Minibinder replacements against a Lentisphaerota transcriptional repressor

The target is a transcriptional repressor from a Lentisphaerota bacterium, possibly a single domain of it. All structures and binding effects here come from computation; none has been measured experimentally.

Target sequence: MAKEQSQRLLDEAEGYCRRHGLRLTPGRRRVLAMLAERAEAMKAYDLLDSLTRPGERVMPPVVYRALDFWVSHGFVHRIASLNAYVVCGHPLHNHGCQLLICSHCGQALEVCNLRLREAILETARASGFHFEKVALEIHGRCPRCQGRAV

Starting binder: MKITIEWLYNGNKYTEEEEFEGESVEDVGTEYIEELAEEFKEDDGDDVYIEFYFRDGDDSKEFELRLR

Here is the predicted structure of the unmutated complex.
């Protein structure tokens, strides 16, 4: 992800927190910035390692709580099967996006199909469920892993 | 001393190994939980309840983190 795109995401997050009376604490900012600098999903262990610096203590529960904050507000997607996290490419506009995850290389592609999201929400409502969140992971092989053997 | 720390949060089970300076699991865990509570208060003020298990071989203790 380009440096300008990363800064734009951080600016959007700051604006979001200000508008909703949420605190953009140093810990929350640091976690989002680390993820925003990468175009790919980061496994939790790699994220914790990247946040740990000489002379600084990183307490894993603090980091996971900050990640949960961003996931709940639509800025980060959690890939539960990989214990990995990736920034949302379109926060605030296309919430409830679907993730296509390559089982071979681990690459995650975000797809934001609003009609699919509507169908999922309607299904939950018709079943009498109070909707809290939607997460859809589609595991398969990306075009690169399908045809890149030679 | 090397201690295994386990906890459950938002339906996810976490396990970490950390090196601590100390003489007992109970003392190390108490200090860790107190530090963690301060970090959680500074980050936000949401209610929190998490059970932590600290283990050094056969020596283990359970701790609760509770914020209002």

The 68-residue binder sets its strands and a helix against the target helix spanning Pro60 to Asp68. Binder Trp7, Tyr14, Leu36, Phe40 and Phe52 cover a patch formed by target Met59, Pro60, Pro61, Val62 and Tyr64. Around it, binder Glu18 and Glu35 pair with target Arg57, and binder Asp44 with target Arg28 and Arg65. Each mutant is compared with the template, the best design up to that point.

1. Asp43Ala + Asp44Asn is predicted to impair binding. At the end of the binder helix, Ala43 cannot keep the aspartate's hydrogen bond to target Thr25. In the following loop, neutral Asn44 gives up the salt bridges to target Arg28 and Arg65. These losses probably outweigh the small gains elsewhere.

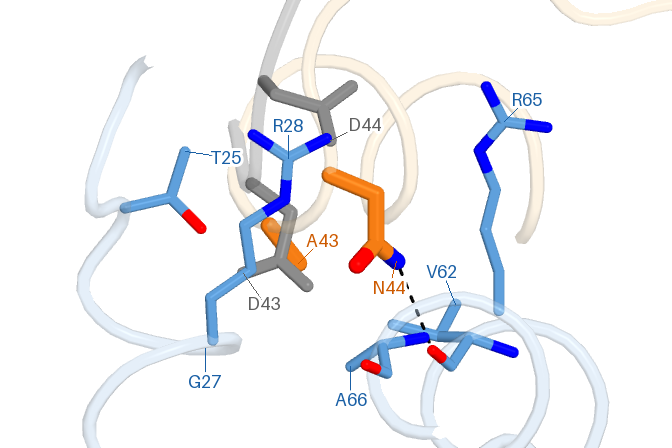
Asp43Ala + Asp44Asn near target Thr25, Arg28 and Arg65, with the old binder overlaid on the new pose, old side chains gray, new ones orange and target residues blue. In every panel, a dashed line is a polar contact in that particular model; only those that persist from model to model count as bonds in the text.

2. With Tyr9Asp + Asp44Gly, predicted affinity increases. On the first strand, Asp9 trades the tyrosine's packing against target Arg65 and Asp68 for a salt bridge to Arg65. Gly44 loses the aspartate's salt bridges but hydrogen-bonds to target Arg23 through its backbone, and binder Asn12 switches from target Arg78 to Asp68. Acid at 44 is evidently dispensable here, perhaps because Asp9 takes over Arg65. This mutant becomes the template.

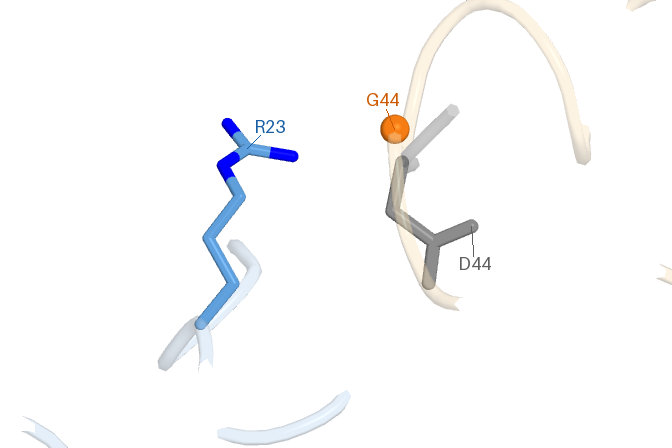
Asp44Gly beside target Arg23, with the old binder overlaid on the new pose.

3. Tyr14Leu + Glu39Phe lowers predicted affinity. Leu14, on the second strand, still lies against target Tyr64, and Phe39, on the helix, still meets target Val62. Binder Asn12 loses its hydrogen bond to target Asp68, but the contacts otherwise explain little.

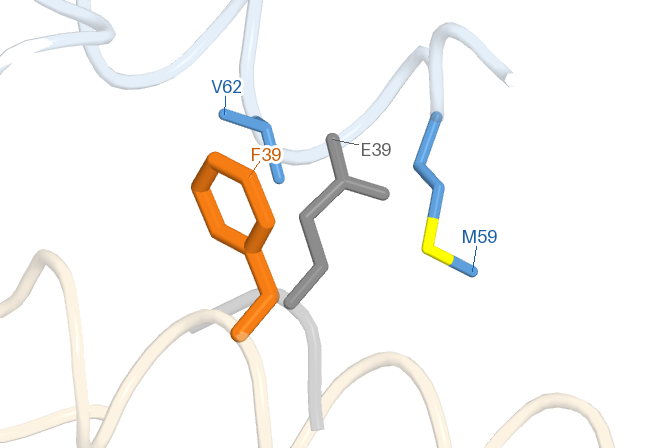
Glu39Phe with target Met59 and Val62.

4. Glu18Val + Asp43Lys is predicted to impair binding. Val18, on the second strand, loses the salt bridge to target Arg57 and the contact with Pro60. Lys43 gives up hydrogen bonds to target Thr25 and Gly27 and brings a positive charge close to Arg30, where repulsion is likely.

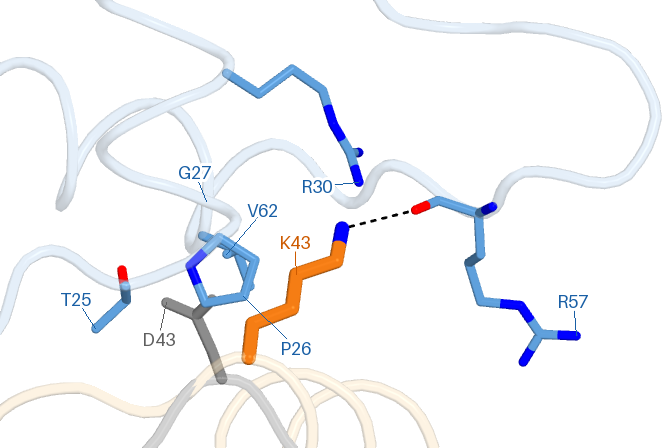
Asp43Lys among target Thr25, Gly27 and Arg30.

5. Asn10Gln + Asp43Trp is predicted to improve binding. Loop residue Gln10 reaches target Arg65, where asparagine had no lasting contact. Trp43 bonds through its backbone to target Thr25 and Gly27, while its ring nestles among Gly27, Arg30, Val31, Val58, Val62 and Val63. Binder Glu39 also gains contact with target Val58 and a hydrogen bond to the Met59 backbone. Filling this largely nonpolar pocket is the likely benefit, although the two replacements are not separated. Both enter the template.

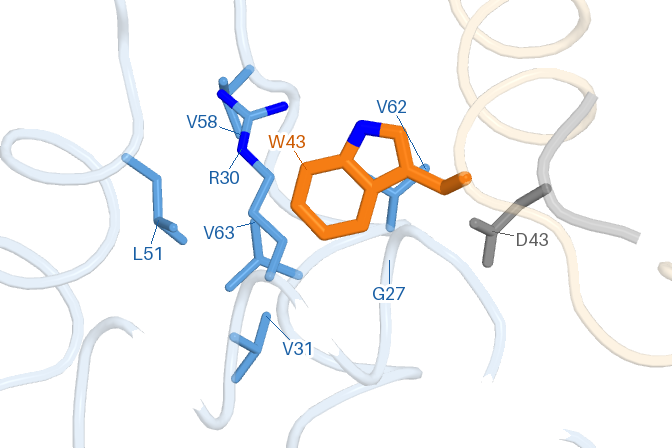
Asp43Trp with target Gly27, Arg30, Val31, Val58, Val62 and Val63.

6. Predicted affinity decreases with Glu18Asp + Glu39Phe. The shorter Asp18 no longer reaches target Arg57. Phe39 lies along target residues 57 to 59 and Val62 but cannot make the hydrogen bond to the Met59 backbone. Binder Phe40 and Trp43 also lose touch with target Pro61 and Val31 respectively, so the added ring may disturb its neighbours.

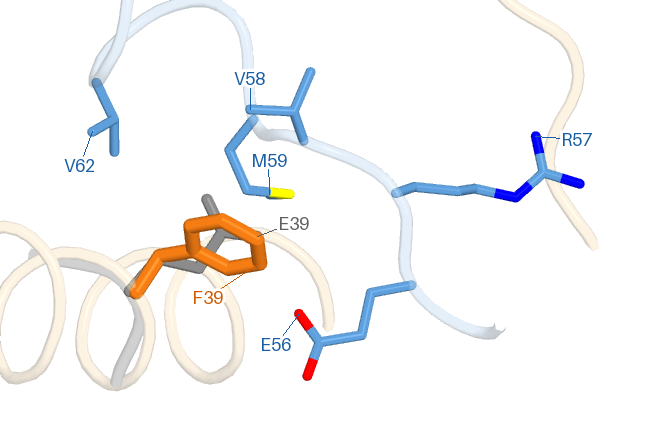
Glu39Phe alongside target Arg57, Val58, Met59 and Val62.

7. Trp43Asp + Gly44Asp is predicted to impair binding. Asp43 keeps the backbone bond to target Thr25 but vacates the pocket, and binder Glu39 loses its bond to target Met59. Asp44 gains a salt bridge to target Arg65, which apparently cannot make up for the missing ring.

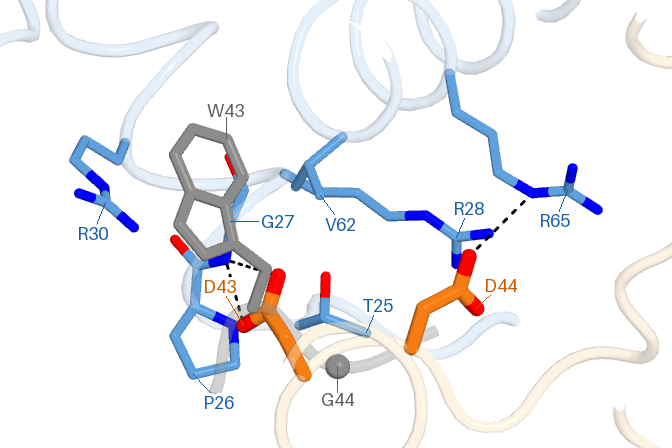
Trp43Asp + Gly44Asp near target Thr25, Gly27, Val62 and Arg65.

8. For Trp43Met + Asp46Thr, predicted affinity decreases. Met43 only grazes target Thr25, Arg28 and Val62, suggesting that a flexible nonpolar chain is a poor substitute for the broad indole. In the loop, Thr46 drops the salt bridge that Asp46 makes to target Arg28 in the template.

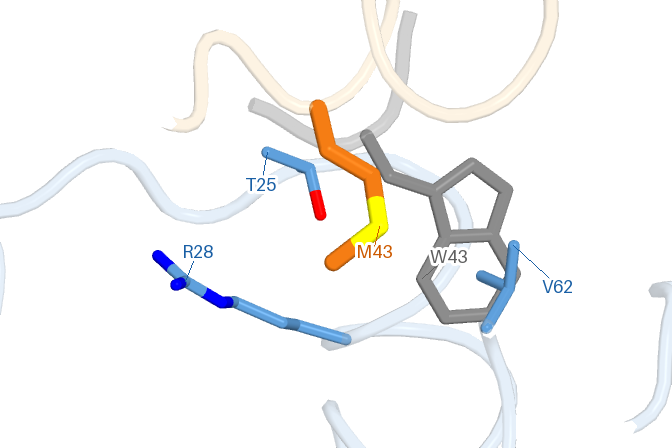
Trp43Met near target Thr25, Arg28 and Val62, with the old binder overlaid on the new pose.

9. Glu42Asp + Trp43Phe is predicted to impair binding severely. Helix position 42 hardly engages the target with either acid. Phe43 contacts target Gly27, Val62 and Ala66, but loses Arg30, Val31, Val58, Val63 and the backbone hydrogen bonds. The smaller ring seems to sit differently and leave much of the pocket empty.

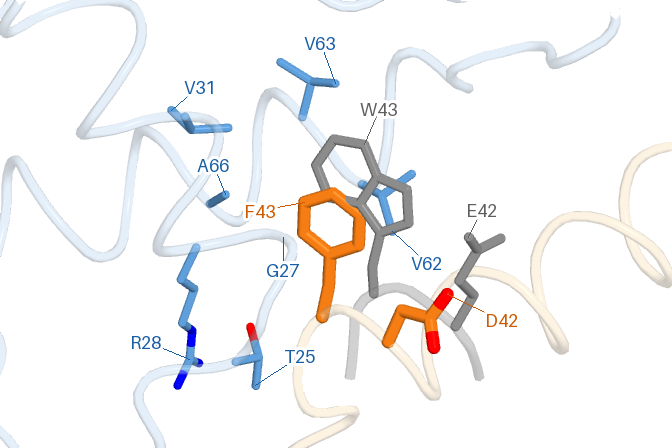
Glu42Asp + Trp43Phe with target Gly27, Val31, Val62, Val63 and Ala66.

10. Asp46Pro + Ile50Tyr causes a large drop in predicted affinity. Pro46 removes the salt bridge to target Arg28, while position 50, on the third strand, remains marginal to the interface. Binder Asp9 loses its pairing with target Arg65, and Asn12 its bond to target Asp68. A stiffer loop or a bulkier strand residue could be shifting this edge of the binder.

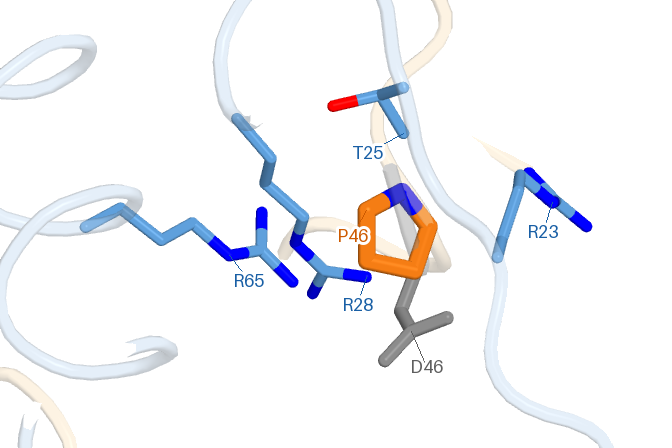
Asp46Pro near target Arg23, Arg28 and Arg65.

11. Phe40Ser + Trp43Val is predicted to impair binding greatly. Ser40 abandons the ring's packing on target Pro61, Val62 and Arg65. Val43 retains the backbone bond to target Thr25 but, within the pocket, reaches only Val62. Shrinking both helix residues probably removes much of the buried nonpolar surface.

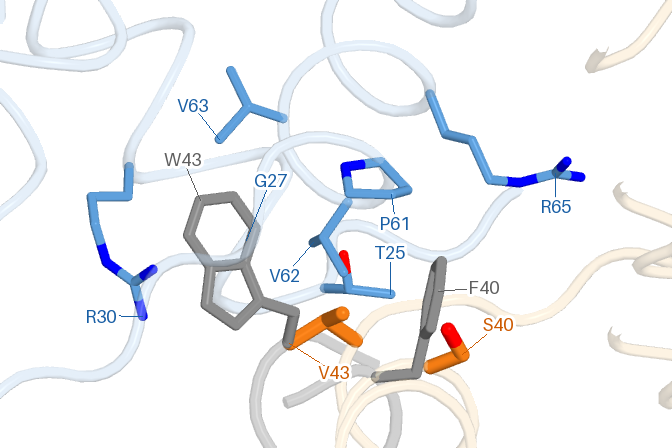
Phe40Ser + Trp43Val facing target Pro61, Val62, Val63 and Arg65.

12. With Gly45Glu + Asp46Glu, predicted affinity increases. Gly45 offered a backbone bond to target Arg23, whereas Glu45 forms salt bridges to target Arg28 and Arg65. Glu46 shifts its pairing from Arg28 to Arg23, to which binder Gly44 also bonds again. The longer acids appear to serve this arginine cluster well, even though binder Gln10 leaves target Arg65 and Asp9 now sits near the like-charged target Asp68. This mutant is the new template.

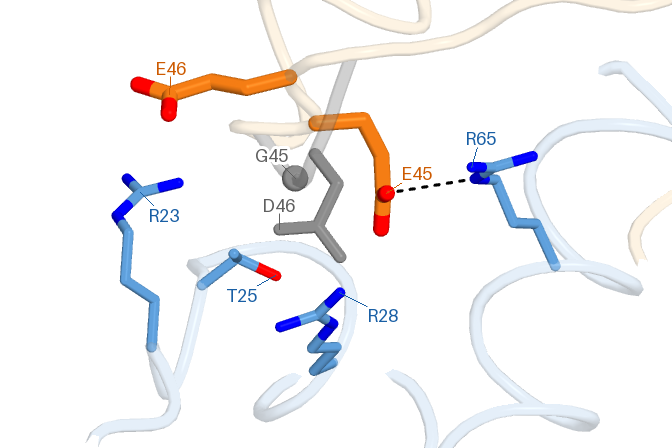
Gly45Glu + Asp46Glu with target Arg23, Arg28 and Arg65.

13. Phe20Ile + Asp47Asn leaves predicted affinity essentially unchanged. Both strand positions are peripheral: Phe20 only brushed target Arg57, and residue 47 scarcely reaches target Arg65 in either form. The template is retained.

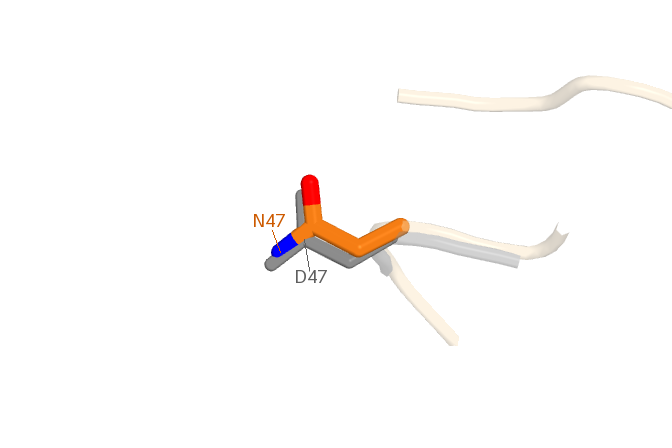
Asp47Asn, with no target residue near enough to draw.

14. Glu18Asp + Val48Leu has little predicted effect on binding and is not adopted. On the third strand, Leu48 rests against target Arg65 as valine did. Asp18 again loses target Arg57, and binder Glu45 loses target Arg28. The salt bridge from position 18 thus looks dispensable here, which points to Phe39 as the likelier problem in mutant 6.

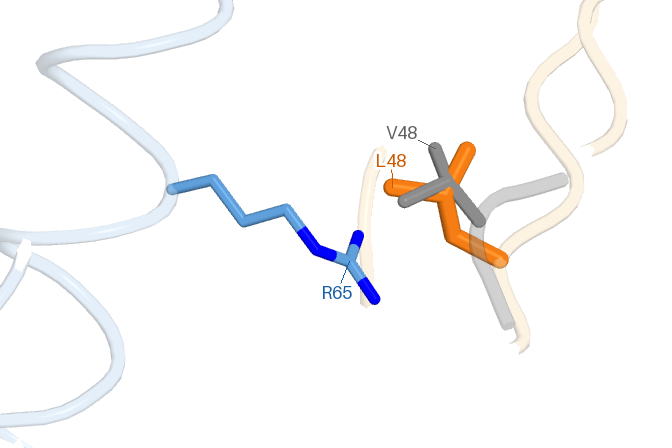
Val48Leu beside target Arg65.

15. Predicted affinity decreases sharply with Glu46Gly + Val48Arg. Gly46 forfeits the salt bridge to target Arg23, and Arg48 loses the valine's contact with target Arg65. Binder Glu45 and Glu18 also come away from target Arg65 and Arg57 respectively. Removing an acid while adding a base plausibly spoils the match to this positive surface.

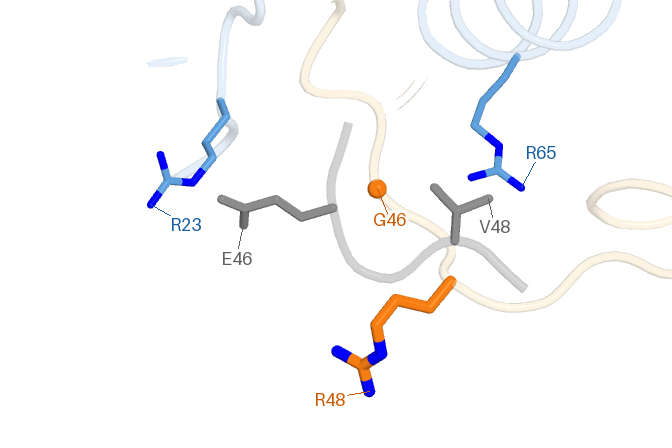
Glu46Gly + Val48Arg near target Arg23 and Arg65.

16. Asp9His + Leu36Arg is predicted to impair binding markedly. His9 still touches target Arg65 but has no salt bridge. On the helix, Arg36 keeps target Met59 but loses Pro61, putting charge into a nonpolar patch. Hydrogen bonds from the binder's second strand to target Asp68 and Tyr45 also disappear. Either replacement could be responsible.

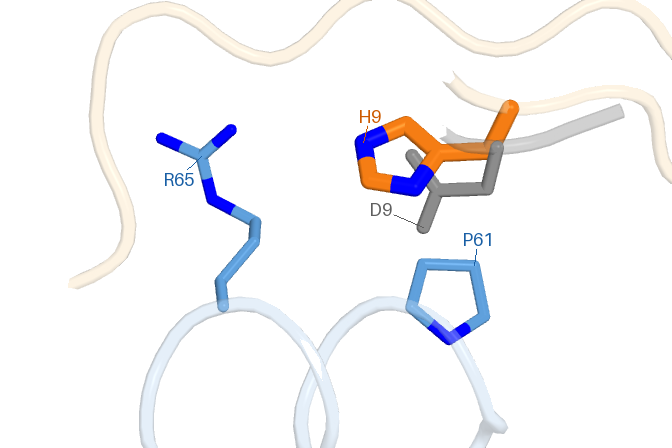
Asp9His near target Pro61 and Arg65, with the old binder overlaid on the new pose.

The best design is mutant 12, carrying Tyr9Asp + Asn10Gln + Asp43Trp + Asp44Gly + Gly45Glu + Asp46Glu. Its predicted binding is far better than that of the start, and its interface is modelled with confidence.

Final binder: MKITIEWLDQGNKYTEEEEFEGESVEDVGTEYIEELAEEFKEWGEEDVYIEFYFRDGDDSKEFELRLR

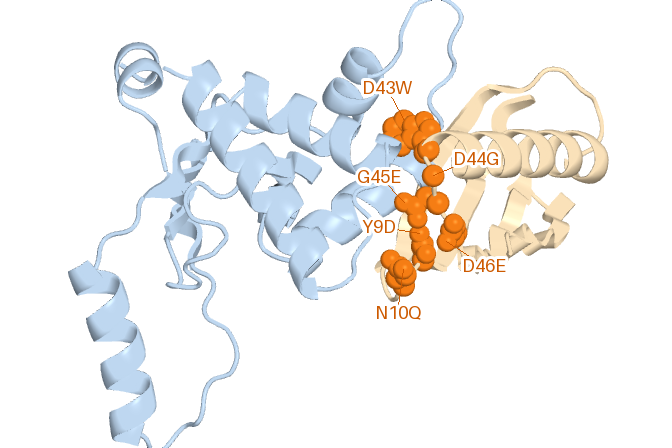
The final complex, with the target pale blue, the binder pale orange and side chains that differ from the start as orange spheres.

The predictions favor a nonpolar centre with an acidic rim, though all replacements come in pairs, so single roles are inferred. Binder Trp7, Tyr14, Leu36, Phe40 and Phe52 cover target Met59, Pro61, Val62 and Tyr64. Tryptophan at binder position 43 fills the pocket lined by target Val31, Val58, Val62 and Val63, and every mutant that removes it fares worse. Binder Glu39 supplies both packing and a hydrogen bond to the target Met59 backbone. At the rim, the predictions favor binder Asp9, Glu45 and Glu46 facing target Arg65, Arg28 and Arg23, with glycine at 44 and a modest aliphatic side chain at 48. Binder positions 18, 20 and 47 appear more tolerant. The changes to avoid are smaller residues in place of Phe40 or Trp43, phenylalanine at 39, loss of the acid at 46, and positive charge at 36, 43 or 48.